The target was bL20, a protein of the large ribosomal subunit, from Dehalococcoides mccartyi. The site lay on its C-terminal helices and adjoining loops, where small and aliphatic side chains mix with charged ones.

Target sequence: MARIKGGLATHKRHKKVLALTKGHASTRHSLFKRAHESMVHAMSYAFAHRRARKGDMRRLWITRINAAARAEGLTYGELISGLKVAGIDINRKVLADMAISDTVAFAAVAAKAAAAKAN

Starting nanobody: EVQLLESGGGLVQPGGSLRLSCAASGFTLSDYSMSWVRQAPGKGPEWVSGITAREGLTYYARSVKGRFTISRDNSKNTLYLQMNSLRAEDTAVYYCARERPYYGSIYGPDLYDYRGQGTLVTVSS

Here is the predicted structure of the unmutated complex.
């Protein structure tokens, strides 16, 4: 049956891509941590922010996901639609965290979404 | 040489449990996102569950969420799929697959660069 996967070209591309991606996530994580702490301090004083906080958090997640999806050649809507078609159960907070901390993992999720829509 | 070897399949009654193993060699398991994919008789491949490189974030197909658990043991370089509350529709050959780092187009290479030979899970009364 169909057990013939992988090839010489696949090995070369895989090795090269892996080497390029290993170092970037930790540097970006440190920078985002500093930005997050600064934003928290700026938002500490108004009680009106409490009532709108749920909407603000979701909007922040969507902004992060949309930026990462565009880097993969998809709009936010295309990504979400593709995940629904693929039957992948993953929430916006996890997608947003993945987009920041593990760009290789985000790309893999995006590829599954794109493949599902192509079917 | 990259190899993936699945084991743990077998015959089980509905409501039963099985634990699948996937022994990886030729690469460090935690450097790659990994998936379980299954293929039922007469059907196309269906993605089941994934675990991300490094951070190990897990995610599931809606059809198995809450019943199946993907995990890995980096010291043994082994991926697992714990399957609980099994149903007849879970009958399939289960493959572990190494996810290709996405770089380029979905029209090109497969989503996976390596997979094992699979292990058969049969859920029947």
């Amino acid at each position: 049956m169909a057990r013939i996967k992988g090839g010489l070209a696949t090995h070369k591309r895989h090795k090269k891509v892996l080497a390029l991606t290993k170092g970037h996530a930790s540097t970006r994580h440190s920078l985002f941590k500093r930005a997050h702490e600064s934003m928290v301090h700026a938002m500490s004083y108004a009680f009106a922010h409490r009532r709108a906080r749920k909407g603000d958090m979701r909007r922040l997640w969507i902004t992060r996901i949309n930026a990462a999806a565009r880097a993969e050649g998809l709009t936010y809507g295309e990504l979400i639609s593709g995940l629904k078609v693929a039957g992948i159960d993953i929430n916006r907070k996890v997608l947003a965290d993945m987009a920041i901390s593990d760009t290789v993992a985000f790309a893999a999720v995006a590829a599954k979404a794109a493949a599902a829509k192509a079917n | 040489e990259v190899q993936l070897l699945e084991s743990g399949g077998g015959l089980v009654q509905p409501g039963g449990s099985l634990r699948l193993s996937c022994a990886a060699s030729g690469f460090t398991l935690s450097d790659y996102s990994m998936s379980w994919v299954r293929q039922a008789p007469g059907k196309g491949p269906e993605w089941v569950s994934g675990i991300t490189a490094r951070e190990g974030l897990t995610y599931y197909a809606r059809s198995v969420k809450g019943r199946f658990t993907i995990s890995r043991d980096n010291s043994k370089n082994t991926l697992y799929l714990q399957m609980n509350s099994l149903r007849a529709e879970d009958t399939a050959v289960y493959y572990c697959a190494r996810e290709r780092p996405y770089y380029g187009s979905i029209y090109g290479p497969d989503l996976y660069d390596y997979r094992g030979q699979g292990t058969l899970v049969t859920v029947s009364s």

All structures, and whether each change helped or hurt binding, were computed predictions that no experiment checked. Numbering runs sequentially along each chain, not by an antibody scheme. Each step was built on the best design so far, the baseline.

Step 1 combined L57I in CDR2 with Y103K and I106Y in CDR3. The starting nanobody had no reliable placement, so its contacts were unknown. The modelled interface improved, and this became the baseline. Binder I57 rested on target M98 and binder Y106 on target A111, while K103 found no lasting partner. Those hydrophobic contacts may have helped settle the pose, but no swap could be credited alone.

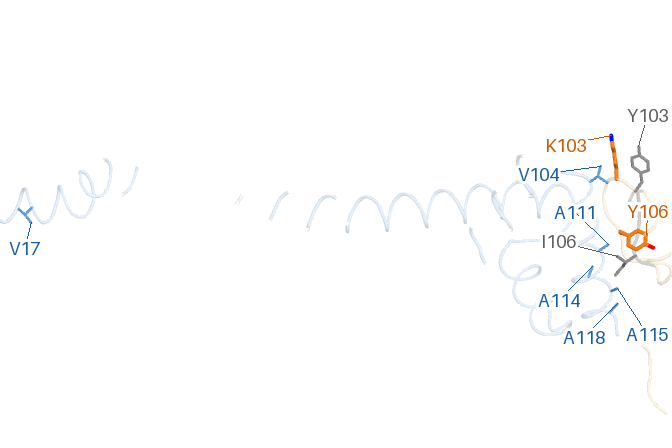
I106Y and Y103K near target V104, A111 and A115, with old side chains gray, new ones orange and target residues blue. Throughout, dashed lines are the polar contacts of just the one model drawn; the text goes by what most predictions agree on, which may be fewer bonds.

Step 2 was A53I in CDR2, where alanine only grazed target D102. It scored below the baseline and was dropped. I53 packed against D102 and hydrogen-bonded to it through the backbone, but binder Y59 and L111 lost target I88 and A115, respectively. The added bulk may have shifted the binder at the expense of contacts elsewhere.

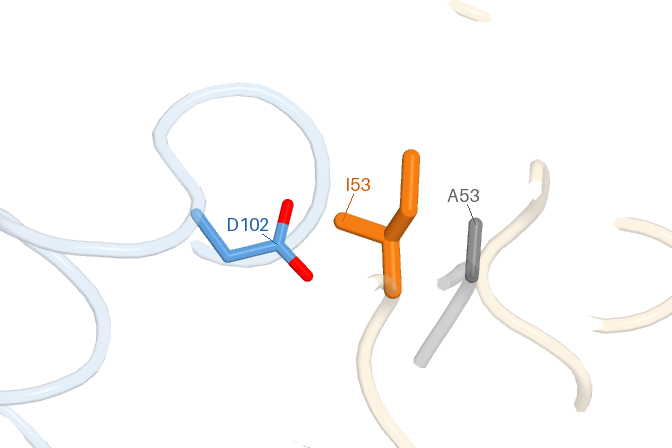
A53I beside target D102.

Step 3 paired S33P in CDR1 with P109S in CDR3. S33 had brushed target A105, and P109 had no regular partner. The modelled interface improved greatly, and both swaps were kept. P33 sat against target V104 and A105, while S109 stayed unengaged. Binder T52 and the A53 backbone gained target D102, and binder I57 moved from target M98 to D97, although Y59 lost some contacts. Proline's compact, rigid ring plausibly suited the nonpolar patch, but P109S could also have helped by reshaping CDR3.

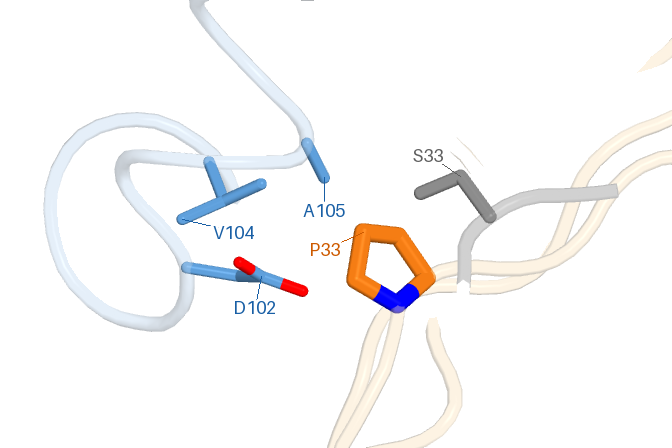
S33P with target D102, V104 and A105.

Step 4 tried A53Q, at an alanine whose backbone now hydrogen-bonded to target D102. The modelled interface deteriorated, so alanine stayed. Glutamine kept that bond and added hydrogen bonding and packing with D102, so the contacts did not explain the loss. Taken with A53I, it suggested a preference for a small residue here.

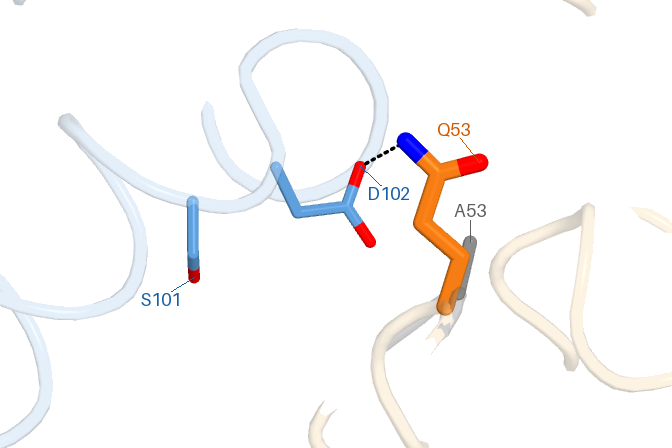
A53Q beside target S101 and D102.

Step 5 made P33G, Y102V and Y106I. P33 had covered target V104 and A105, while the CDR3 tyrosines only skimmed target A107 and A111, respectively. The variant scored below the baseline and was discarded. I106 nestled among target E72, L74, A110, A111 and A114, and V102 remained marginal. G33 lost its contacts, however, and binder T52 and A53 let go of target D102. Losses around CDR1 and CDR2 probably outweighed the new packing.

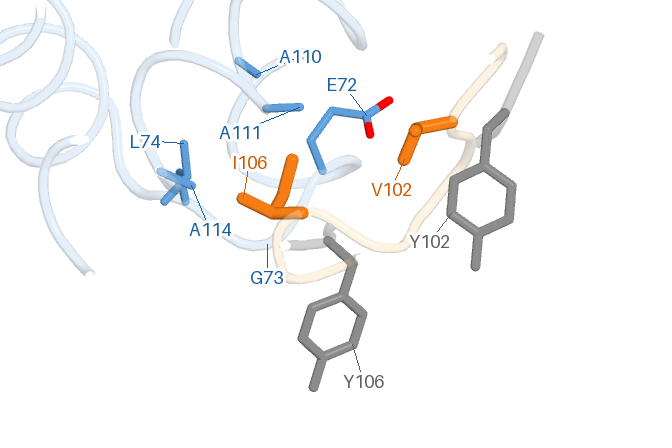
Y106I and Y102V with target E72, L74, A110, A111 and A114.

Step 6 joined P33D to I57L, changing the residues that lay on target V104 and A105 and on target D97. It scored slightly below the baseline and was not kept. The binder adopted a different pose, with D33 forming a salt bridge to target K112 and L57 reaching target A115 and N119. A carboxylate likely fitted the original nonpolar patch poorly.

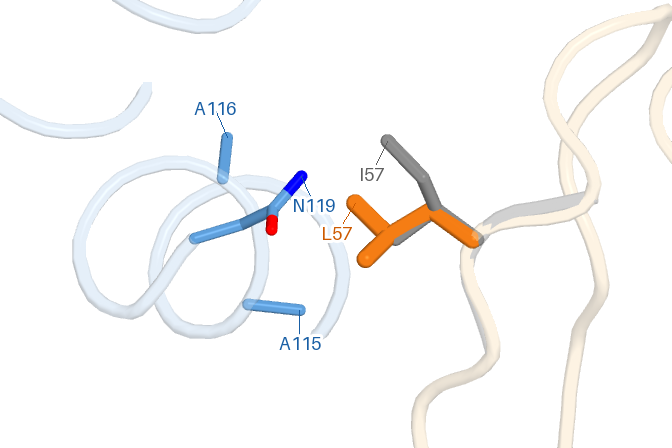
I57L near target A115, A116 and N119, with the old binder overlaid on the new pose.

Step 7 brought T52F, E55G and K103R. T52 had contacted target M98, D102 and A105, E55 had leaned on target S101, and K103 had just reached target E72. The modelled interface deteriorated sharply, and the baseline stood. F52 met target V94, M98 and A105, while G55 and R103 held nothing steadily. Binder R54 gained target S101 and D102, but binder I57 and Y59 lost target D97 and M98. The ring may have crowded its neighbours, though the swaps were not separated.

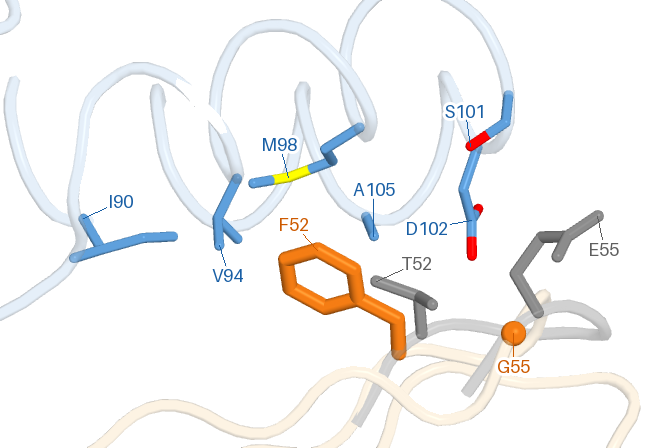
T52F and E55G with target V94, M98, S101, D102 and A105.

Step 8 made I57L alone, where isoleucine touched target D97. It scored slightly above the baseline and replaced it. Leucine, the starting residue, now spanned target D97 and M98. Branching farther from the backbone probably let it reach the methionine without adding volume.

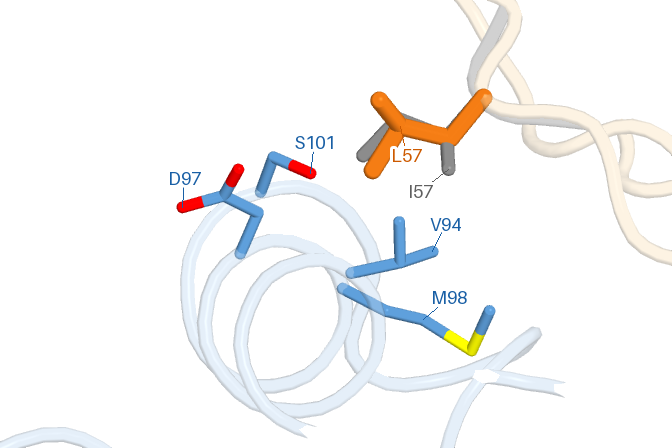
I57L with target V94, D97, M98 and S101.

Step 9 was Y112E in CDR3, where the tyrosine lay against target K112. The variant scored far below the baseline and was set aside. Glutamate formed no lasting contact, despite the opposite charges. Binder E99 also lost target A108, although binder Y106 gained target E72 and G73. The ring had probably supplied useful packing against the lysine's hydrocarbon stem.

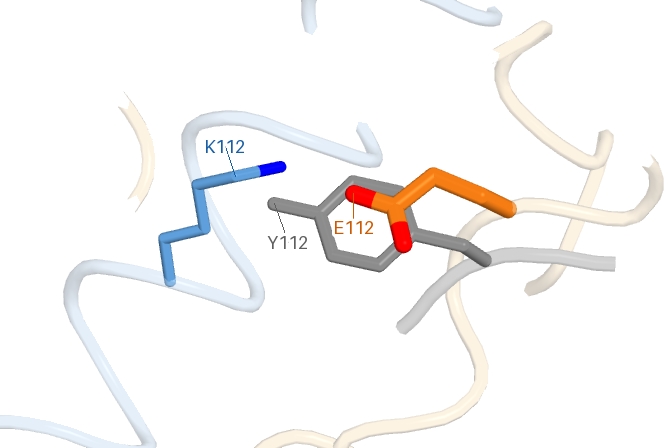
Binder Y112E beside target K112.

Step 10 tested K103S, with the lysine then resting on target A107. The modelled interface was essentially unchanged, and the baseline kept K103. Serine had no steady partner, but binder Y102 picked up target E72 and A107, and binder Y106 hydrogen-bonded to the E72 backbone. These neighbours may have compensated.

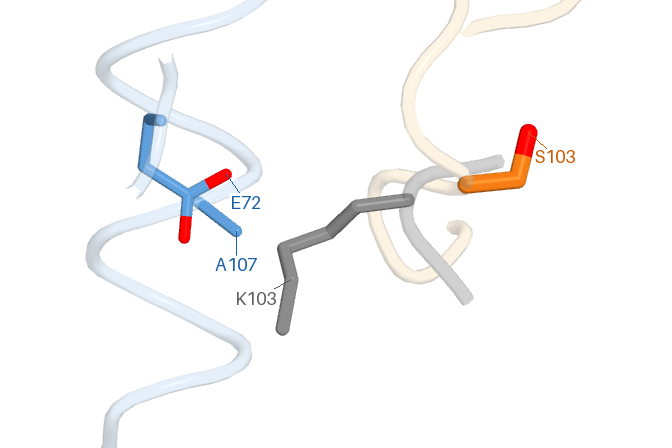
K103S with target E72 and A107.

Step 11 introduced L57F at the leucine spanning target D97 and M98. The modelled interface deteriorated markedly, so leucine stayed. F57 kept both partners and added target V94, but binder P33 came off target V104 and A105, and binder T52 off target D102. The larger ring seemingly levered the binder away from that patch.

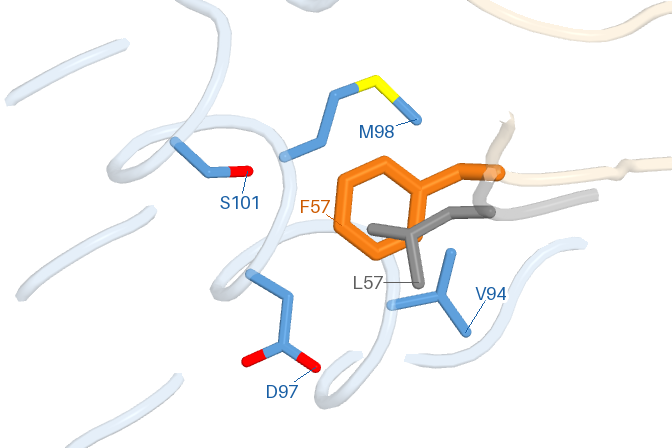
L57F with target V94, D97, M98 and S101.

Step 12 combined P33G, T52S and L111E. P33 had touched target V104 and A105, T52 target M98, D102 and A105, and L111, in CDR3, target A111. The design scored far below the baseline and was rejected. It could no longer be placed reliably. Removing nonpolar surface from every CDR at once was a plausible cause, with no single swap identifiable as responsible.

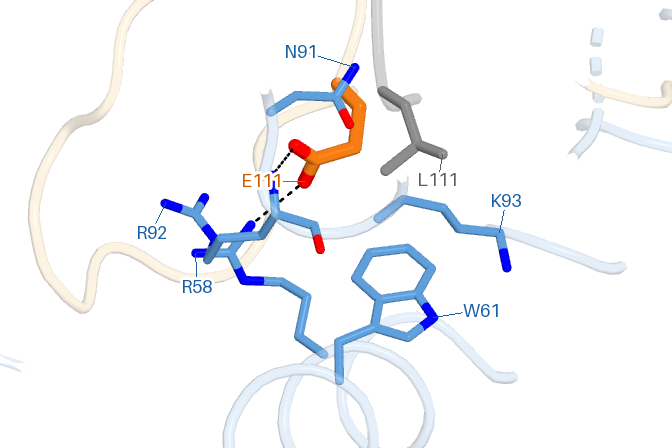
L111E near target R58, W61 and R92, with the old binder superimposed on the new pose.

Step 13 made T52L alone, replacing the threonine that sat among target M98, D102 and A105. The modelled interface deteriorated severely, and the swap was dropped. No dependable pose remained to read contacts from, but leucine may have been too long for the space, and it lacked threonine's hydroxyl.

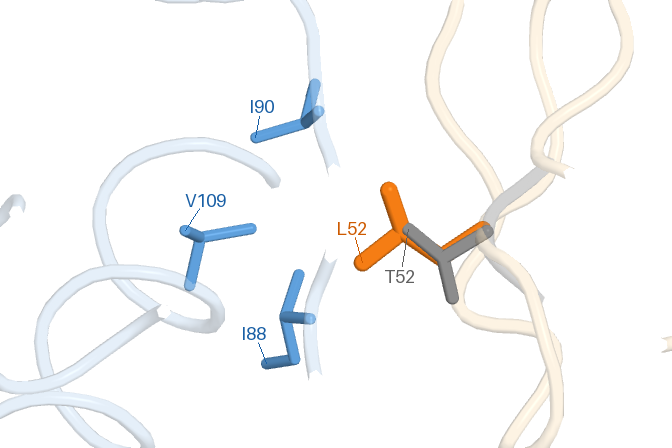
T52L near target I88, I90 and V109, with the old binder overlaid on the new pose.

Step 14 tried T52K at the same threonine, next to target M98, D102 and A105. It scored far below the baseline and was not carried forward. Placement was again uncertain, so nothing supported a salt bridge to D102. A long, charged side chain was probably hard to accommodate there.

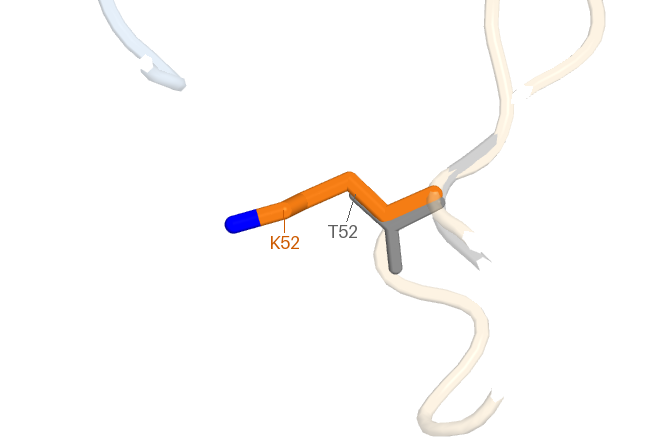
T52K with the old binder overlaid on the new pose and no target residue near enough to draw.

The best design was the one from step 8, which scored far above the start and had a confidently predicted interface. It carried S33P, Y103K, I106Y and P109S, with position 57 back at leucine.

Final sequence: EVQLLESGGGLVQPGGSLRLSCAASGFTLSDYPMSWVRQAPGKGPEWVSGITAREGLTYYARSVKGRFTISRDNSKNTLYLQMNSLRAEDTAVYYCARERPYKGSYYGSDLYDYRGQGTLVTVSS

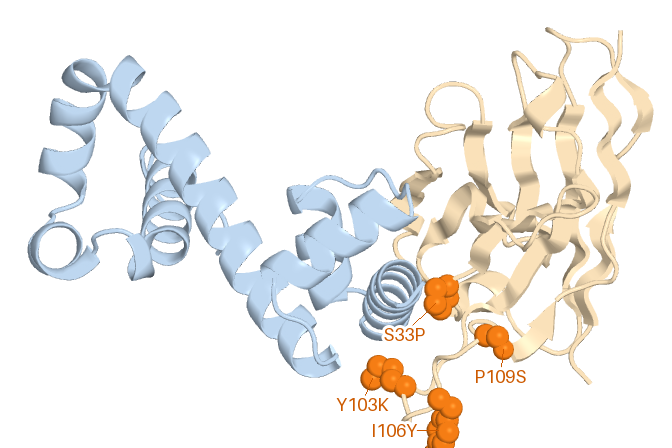
The final complex, with the target pale blue, the binder pale orange and side chains that differ from the start as orange spheres.

Overall, the predictions favored compact side chains against the target stretch from D97 to A105. That meant proline at binder 33 on V104 and A105, threonine at 52 among M98, D102 and A105, alanine at 53 with its backbone bonded to D102, and leucine, narrowly over isoleucine, at 57 on D97 and M98. In CDR3 they favored tyrosine over glutamate at 112 against target K112, while position 103 tolerated serine.

Other modelled contacts were never tested singly. Binder Y59 lay on target I90, M98 and V109, binder L111 on target A111, and binder E99 formed a salt bridge with target K112. From the framework, W47 met target I88 and K112, Y60 and R62 made backbone hydrogen bonds to target D89 and G87, and K65 paired with D89.

The predictions argued against larger residues at 52 and 53, phenylalanine at 57 and, less certainly, glycine or aspartate at 33. New contacts were generally a poor trade when they cost the close fit of P33 and T52.